Q: The target is an HTH HARE-type domain-containing protein from Rhodothermales: MTRYTSLTDRAVRAAAVLDAERTGTTTTLDVKRELRDRGYWATQGDVSRRLARIASGEGWPWWGMGRFRLYGVPARGQRGPAVASRAALVN

The starting nanobody, numbered sequentially along its chain: EVQLVESGGGLVQAGESLRLSCAASGSISSFYLLGWYRQPPGKQREGVAAILNNGVTHYAESVKGRFAISKANAKNTVYLQMNSLRPEDTAVYYCKVSSISRYYWGQGTQVTVSS

Predicted complex (target, then binder):
């Protein structure tokens, strides 16, 4: 069994950016898979929490799809303002 | 600013189909997350279906195989085909589109499925 590496926010962010290169988006599930393929010990809960924190701090839009979230990942060097996403919602 | 107008909701019986439309007042090609949420009676809004600017789709588990999302960029419209409707699909359905830093919501259209 391959020895695993402890998870960090930096690793989670890098995996999300890599997975989103083709489409501009990623999911909690795809980030977890990418991290595990790279030898990180990645649980759904830990990935979810870290990804939500990164997305909140960098203004990544997201959609809840039940058991996972879909995130839009802005192009490198492009960062939306810190947005109170719920405050921008109407009805 | 973009305005979104949903249409196609209504009252149907279980097992029937509806097609929702969401017409945008401007181009949807600049948004990379487009789709539908719903709010069942007494519950929080939940994501139903999303389509990316490249055509990739995602669905909530409760609607997979029954609902299909699509878009027509030339018409600035997002669609939700809802087949095999169940009473638990009863909700206000909202169109939502997302850019890098902004979300836009429609006013909602009621879908009611009776047994």
């Amino acid at each position: 069994m391959t020895r695993y590496t402890s998870l960090t926010d930096r690793a989670v962010r890098a995996a999300a950016v890599l997975d989103a290169e083709r489409t501009g988006t990623t999911t909690t599930l795809d980030v977890k898979r990418e991290l595990r393929d790279r030898g990180y010990w990645a649980t759904q809960g830990d990935v979810s929490r870290r990804l939500a924190r990164i997305a909140s701090g960098e203004g990544w839009p997201w959609w809840g799809m039940g058991r996972f979230r879909l995130y839009g990942v802005p192009a490198r060097g492009q960062r939306g303002p810190a947005v109170a996403s719920r405050a921008a919602l109407v009805n | 600013e973009v305005q979104l107008v949903e249409s196609g909701g209504g009252l149907v019986q279980a097992g029937e189909s509806l097609r929702l439309s969401c017409a945008a007042s401007g181009s949807i090609s600049s948004f990379y997350l487009l789709g539908w949420y719903r709010q069942p009676p007494g519950k929080q809004r939940e994501g139903v279906a999303a389509i990316l600017n490249n055509g990739v789709t995602h669905y909530a588990e409760s609607v997979k195989g029954r609902f299909a999302i699509s878009k027509a960029n030339a018409k600035n419209t997002v669609y939700l085909q809802m087949n095999s409707l169940r009473p638990e699909d009863t909700a206000v359905y909202y169109c939502k589109v997302s850019s890098i830093s902004r979300y836009y919501w429609g006013q909602g259209t009621q879908v009611t499925v009776s047994s």

A: All structures and binding outcomes here are computed predictions, not measurements.

Q: The first design makes A50→Y in the binder's CDR2. The starting design has no reliable pose, so A50 has no assignable contacts. Does this damage binding?

A: It does; predicted binding suffers. There is still no reliable pose to explain why.

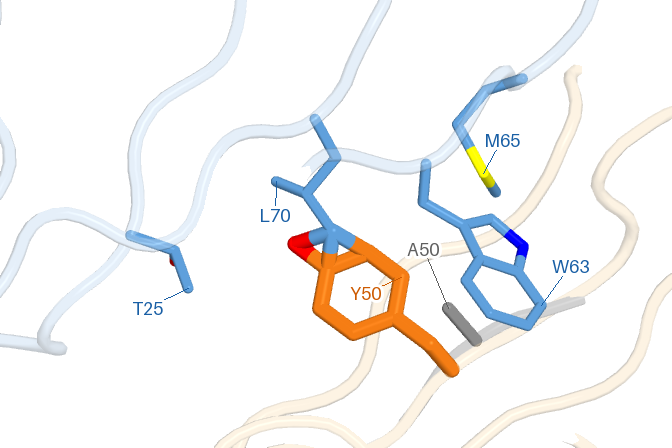
A50→Y near target W63 and L70, with old side chains gray, new ones orange and target residues blue. These views use one predicted model apiece and draw its polar contacts as dashes; a bond that most other predictions lack is treated as absent in the text.

Q: Do L33→R and L34→H, at CDR1 positions that also lack assignable contacts, enhance binding?

A: No, they reduce predicted binding. The pose remains uncertain, and neither change can be singled out.

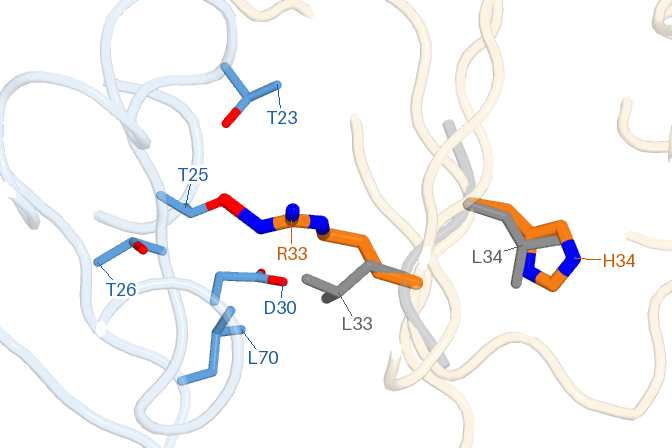
L33→R and L34→H near target T25, D30 and L70, with the old binder overlaid on the new pose.

Q: Is L52→S, in CDR2, better, worse or the same as the unposed starting design?

A: Better, by prediction, and it becomes the parent, the design that further changes build on. A credible pose appears, with S52 brushing target T23 and T25. A smaller side chain may let CDR2 approach these threonines.

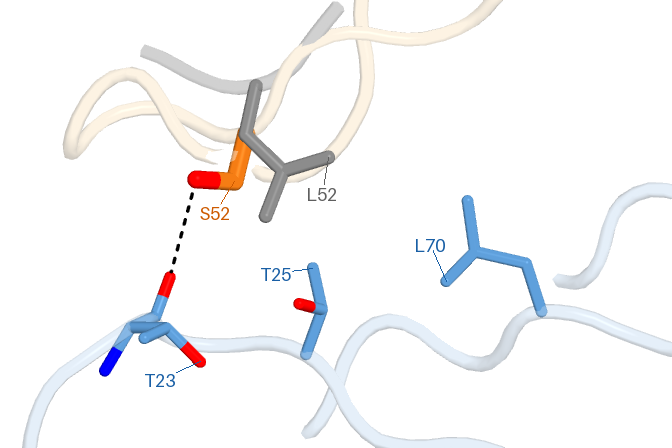
L52→S beside target T23, T25 and L70.

Q: Determine whether binding rises after F31→L in CDR1 and Y103→N in CDR3. F31 has no stable contact, while Y103 rests on target V90.

A: Yes, it rises in the model, and both changes carry forward. L31 has no stable contact either, and N103 grazes target L89. Binder Y37 gains a hydrogen bond to the backbone of target G64, while binder Y32 leaves target G72. The benefit may be indirect, through how the binder sits.

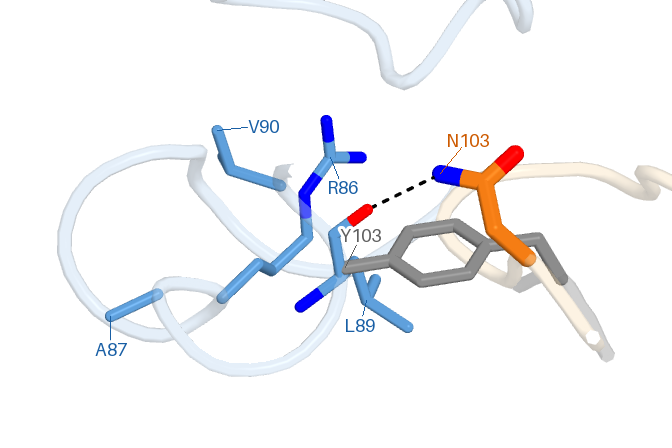
Y103→N near target L89 and V90.

Q: Binder Y32 packs against target P61, V73 and P74 and hydrogen-bonds to Q78. Binder G35 grazes target W63, and A50 packs against it. True or false: Y32→F, G35→F and A50→S together would cost binding.

A: True, much of the predicted binding is lost, along with any reliable pose. Removing the tyrosine hydroxyl or crowding W63 could each contribute.

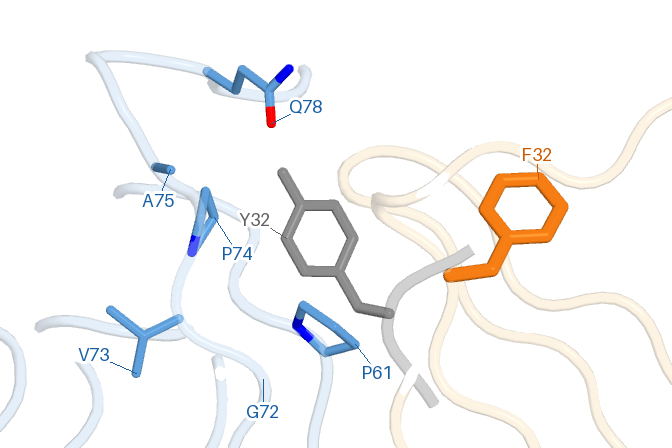
Y32→F near target P61, P74 and Q78, overlaid on the parent's pose.

Q: In CDR3, S98 lies against target P61 and hydrogen-bonds to W63, while R102 has no lasting contact. Assess whether S98→I with R102→W damages binding.

A: It does; predicted binding suffers badly. I98 packs against P61 and W63 but cannot offer a side-chain hydrogen bond, and W102 finds no partner. Binder Y32 also loses target P74 and Q78, and binder L33 loses P61, suggesting that the added bulk displaces CDR1.

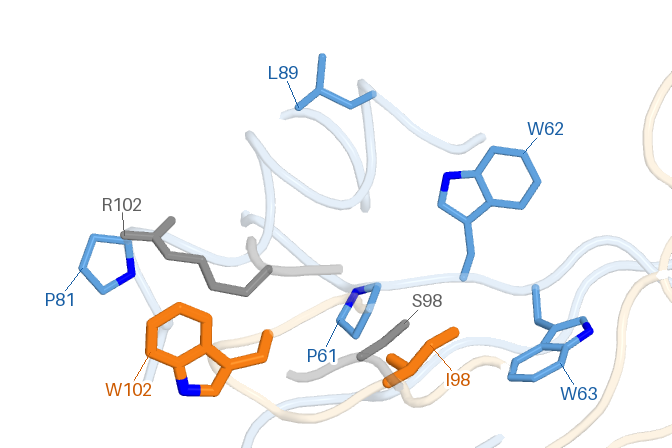
S98→I and R102→W with target P61, W63 and P81.

Q: Binder S52 brushes target T23 and T25, and I100 in CDR3 nestles among target G59, P74, Q78 and R79. Do S52→G and I100→R enhance binding?

A: No, predicted binding is about the same, so the parent stays. G52 grazes T25. R100 packs against target G59, P74 and A84 and hydrogen-bonds to the E58 backbone, but binder S101 loses its backbone bond to G59. Gains and losses may cancel.

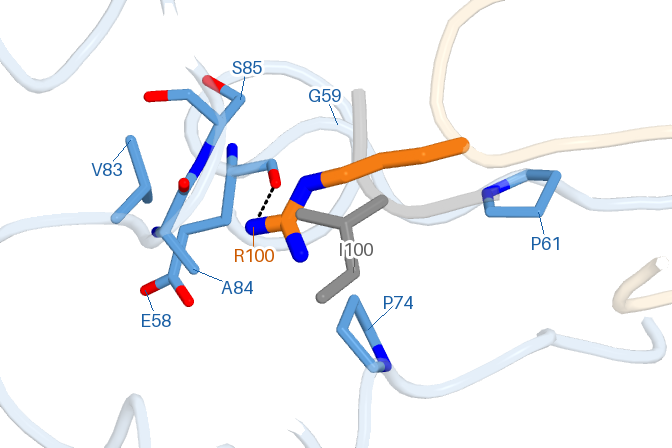
I100→R among target E58, G59, P74 and A84.

Q: Besides that bond to G59, binder S101 packs against target P81 and hydrogen-bonds to its backbone. Is S101→N, combined with S52→R beside target T23 and T25, better, worse or the same?

A: Far worse, by prediction. R52 gains a hydrogen bond to T25 and a salt bridge with target D30, but N101 only skims G59, P61 and P81, and binder Y32 leaves target P61, V73 and P74. The new polar contacts apparently cannot repay those losses.

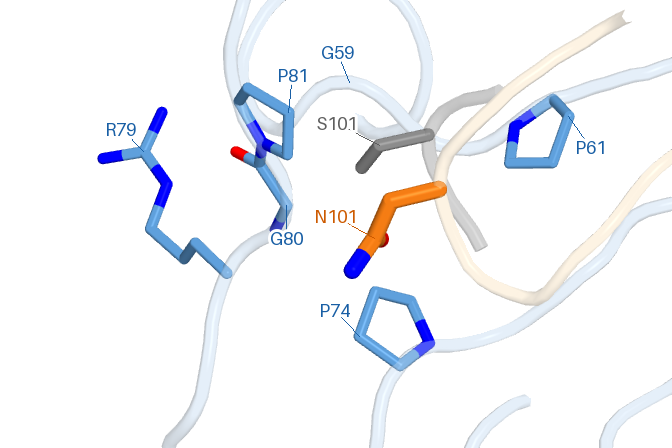
S101→N near target G59, P61 and P81, with the old binder overlaid on the new pose.

Q: Binder L33 sits against target P61, W63 and L70, and S52 lightly meets T23 and T25. Determine whether binding rises after L33→K and S52→T.

A: No, it falls sharply in the model, and no dependable pose remains. A charge on that hydrophobic patch is a plausible cause, though threonine's extra methyl may also matter.

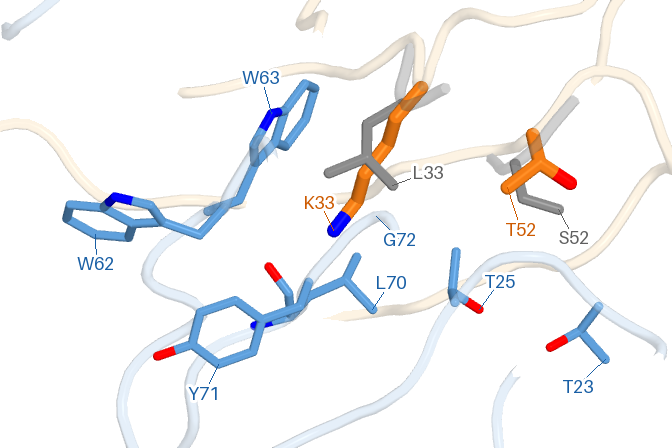
L33→K and S52→T near target T25, W63 and L70, overlaid on the parent's pose.

Q: Binder G35 grazes target W63, N103 grazes L89, and I100 contacts G59, P74, Q78 and R79. True or false: G35→S, I100→V and N103→G would cost binding.

A: True, the predicted loss is large and the pose becomes uncertain. Serine may crowd W63 and valine may underfill the space around position 100, but their effects cannot be separated.

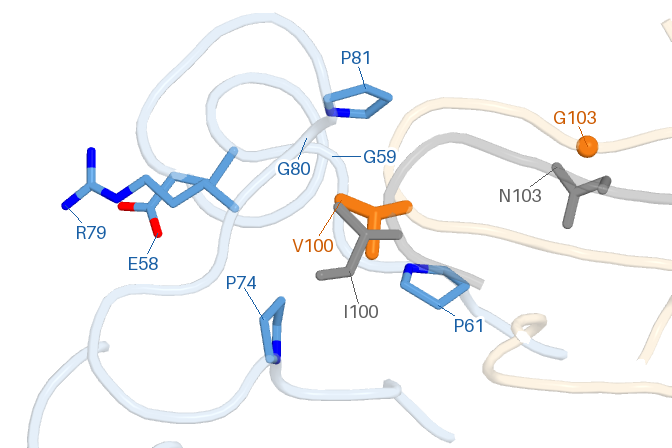
I100→V and N103→G, with target G59, P74 and R79 drawn.

Q: Assess whether R102→H alone damages binding. Binder R102 has no persistent target contact.

A: It doesn't; predicted binding is about stable, and the parent is kept. H102 makes no persistent contact either, so this side chain probably matters little in this pose.

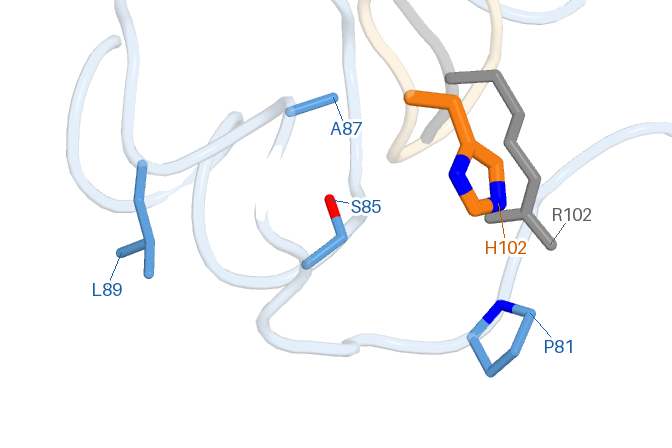
R102→H near target P81, S85 and L89.

Q: Do S101→G and N103→S enhance binding? Binder S101 holds target G59 and P81, and N103 just reaches L89.

A: No, they reduce predicted binding. G101 keeps the backbone bond to G59, which needs no side chain, but loses both the packing and the hydrogen bond at P81. S103 has no stable contact. Losing P81 is the likelier cost.

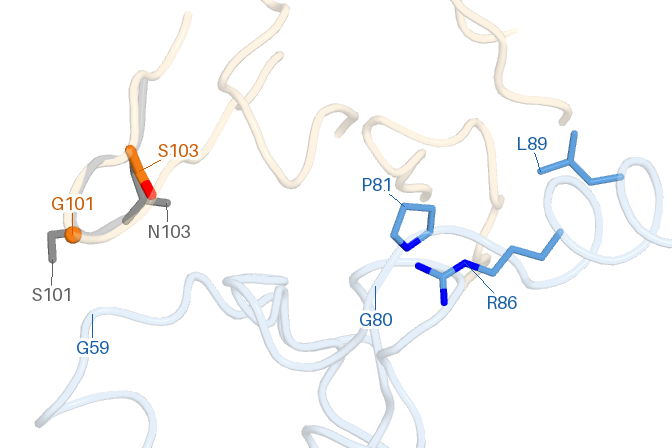
S101→G and N103→S near target G59, P81 and L89.

Q: Is G35→K, at the binder glycine that grazes target W63, better, worse or the same as the parent?

A: Far worse in the prediction, with no trustworthy pose. This lone change suggests there is little room beside W63, consistent with the designs carrying phenylalanine or serine there.

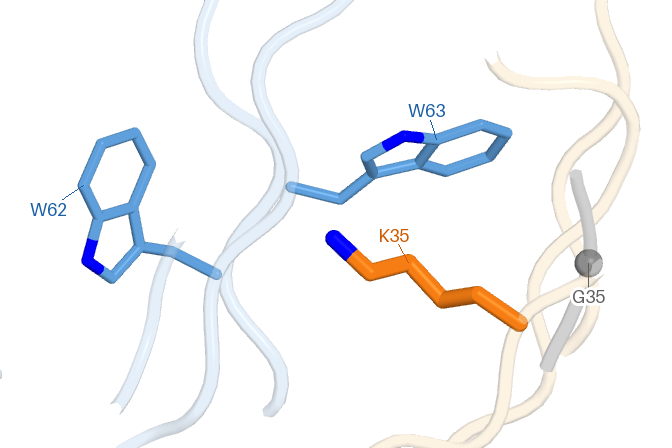
G35→K beside target W62 and W63.

Q: Determine whether binding rises after Y32→F and A50→F. Binder Y32 contacts target P61, V73, P74 and Q78, and A50 rests on W63.

A: No, predicted binding falls steeply, and the pose is unresolved. F32 cannot make the hydroxyl's bond to Q78, and F50 may be too big against W63. Either could be responsible.

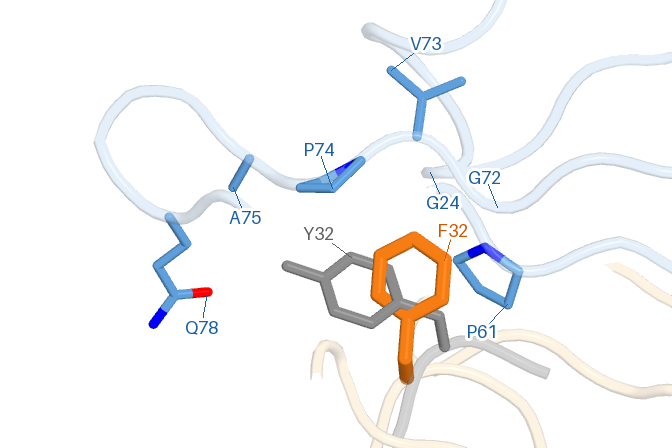
Y32→F near target P61, V73, P74 and Q78.

Q: In CDR2, N54 packs against target T23 and hydrogen-bonds to its backbone. True or false: N54→Y, with G35→N beside target W63 and S101→N beside G59 and P81, would cost binding.

A: True, predicted binding is lost, and the pose shifts. Y54 lies across target R22, T23 and G24 without the hydrogen bond, N35 still grazes W63, and N101 keeps only the G59 bond. Binder Y32 lets go of target P61, V73 and Q78, and such losses may outweigh the new packing.

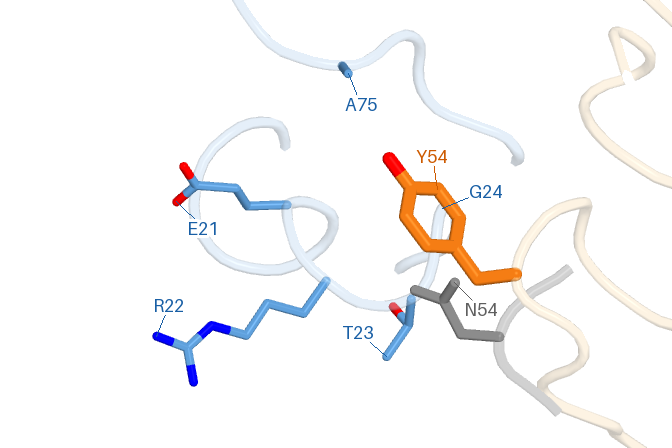
N54→Y beside target R22, T23 and G24.

Q: Assess whether S98→V, I100→T and S101→R damage binding. The old residues span target P61 and W63, then G59, P74, Q78 and R79, then G59 and P81, respectively.

A: They do; modelled binding suffers. V98 packs without a hydrogen bond, T100 only skims target G80 and P81, and R101 only skims P81. Binder H58 also loses its bond to target T25. CDR3 seems to lose its close fit.

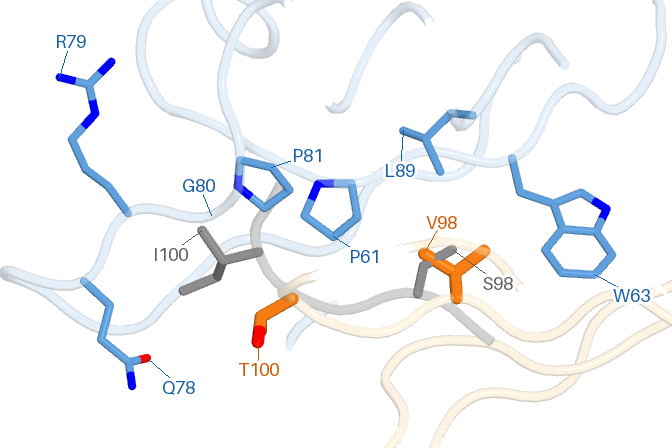
I100→T and S98→V with target P61, W63, G80 and P81.

Q: Do Y32→R and R102→A enhance binding? Binder Y32 meets target P61, V73, P74 and Q78, while R102 has no steady partner.

A: No, they reduce predicted binding. R32 packs against V73 and P74 and hydrogen-bonds to the V73 backbone, but misses P61 and Q78. A102 finds no partner, and binder S101 loses its bond to target G59. Arginine may be a poor substitute for the ring here.

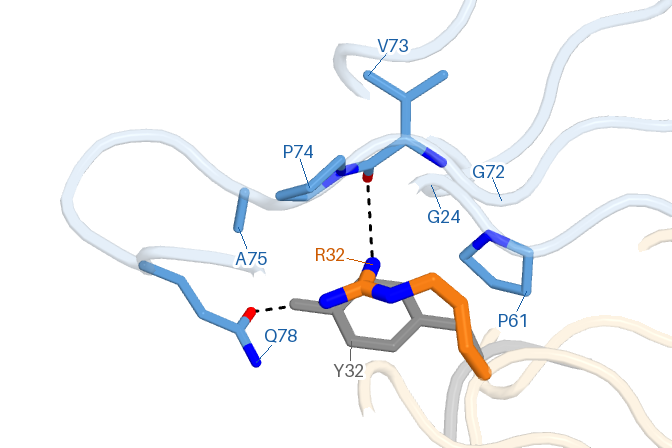
Y32→R near target P61, V73, P74 and Q78.

Q: In CDR3, S99 brushes target G59 and P61, while R102 and Y104 lack stable contacts. Is the design with S99→V, R102→H and Y104→L better, worse or the same?

A: Far better, by prediction, and it becomes the parent. V99 packs against target P81 and H102 against V83, while L104 has no stable contact. CDR1 rearranges too: S30 hydrogen-bonds to target Q78, and L31 settles on P61 and G72 as Y32 leaves P61, V73 and P74. R102→H alone made little difference, so the gain probably needs one or both of the other changes.

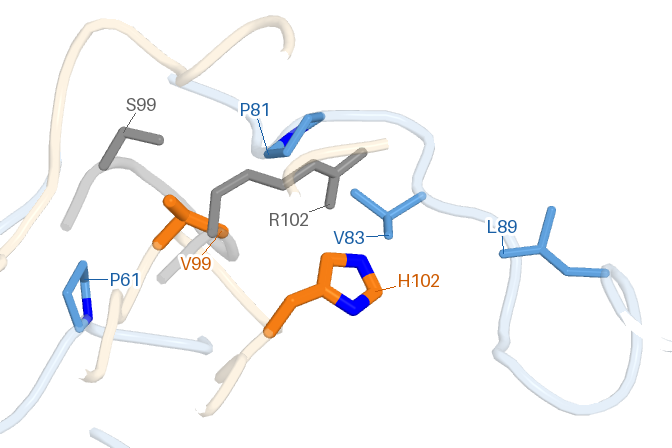
S99→V and R102→H with target P61, P81 and V83.

Q: Binder L33 now packs against target P61, W62, W63 and L70, and N54 hydrogen-bonds to the T23 backbone. Determine whether binding rises after L33→S and N54→D.

A: No, predicted binding falls sharply and the pose moves. S33 hydrogen-bonds to W63, and D54 packs against T23 and forms a salt bridge with target R22. However, binder S29, S30 and L31 lose target P81, Q78 and P61, respectively. Losing leucine's hydrophobic packing may unseat CDR1.

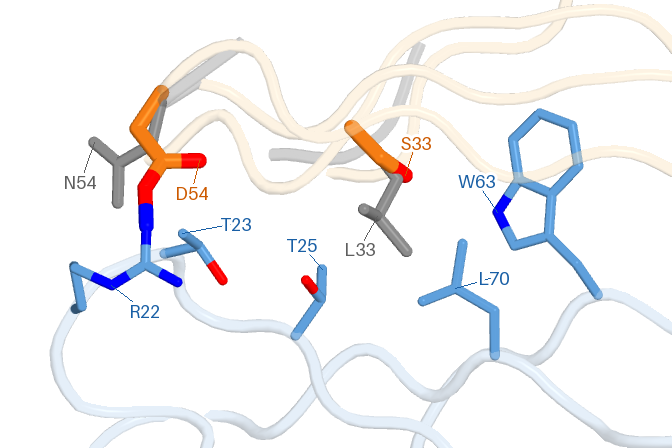
L33→S and N54→D near target R22, T23, W63 and L70, with the old binder overlaid on the new pose.

Q: Which design is best overall?

A: The one carrying F31→L, L52→S, S99→V, R102→H, Y103→N and Y104→L. It has a confidently modelled interface and far better predicted binding than the start.

Its sequence is: EVQLVESGGGLVQAGESLRLSCAASGSISSLYLLGWYRQPPGKQREGVAAISNNGVTHYAESVKGRFAISKANAKNTVYLQMNSLRPEDTAVYYCKVSVISHNLWGQGTQVTVSS

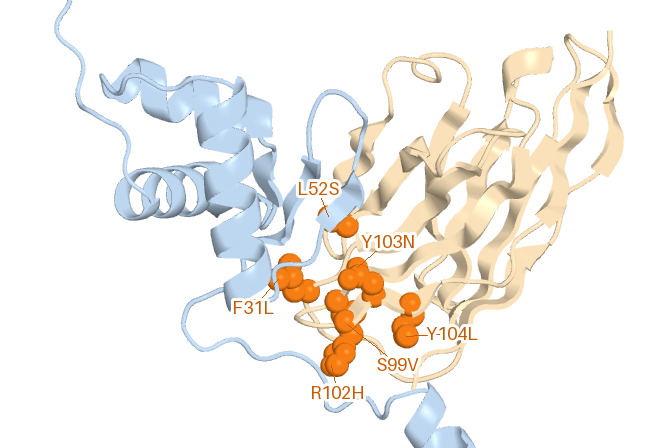
The final complex, with the target pale blue, the binder pale orange and changed side chains as orange spheres.

Q: What does this target want from a binder?

A: The predictions favor hydrophobic cover over target P61, W62, W63, L70 and P74, supplied by binder L31, L33 and I100, with V99 on target P81 and H102 on V83. Around W63 they favor small binder residues: G35, A50 and S98. That may let binder W36, Y37, G47, A49, K96 and S98 hydrogen-bond along the target's W62 to G64 strand.

At the edges, they favor a small residue at binder position 52 and compact polar ones nearby and opposite: N54 bonds to target T23, S30 to Q78, and S101, through its backbone, to G59.

They disfavor bulk at binder positions 35 and 50, charged or polar replacements for L33, and new salt bridges gained at the expense of packing. Most of these preferences come from combined changes, so they are less certain than the predicted benefit of L52→S or the cost of G35→K.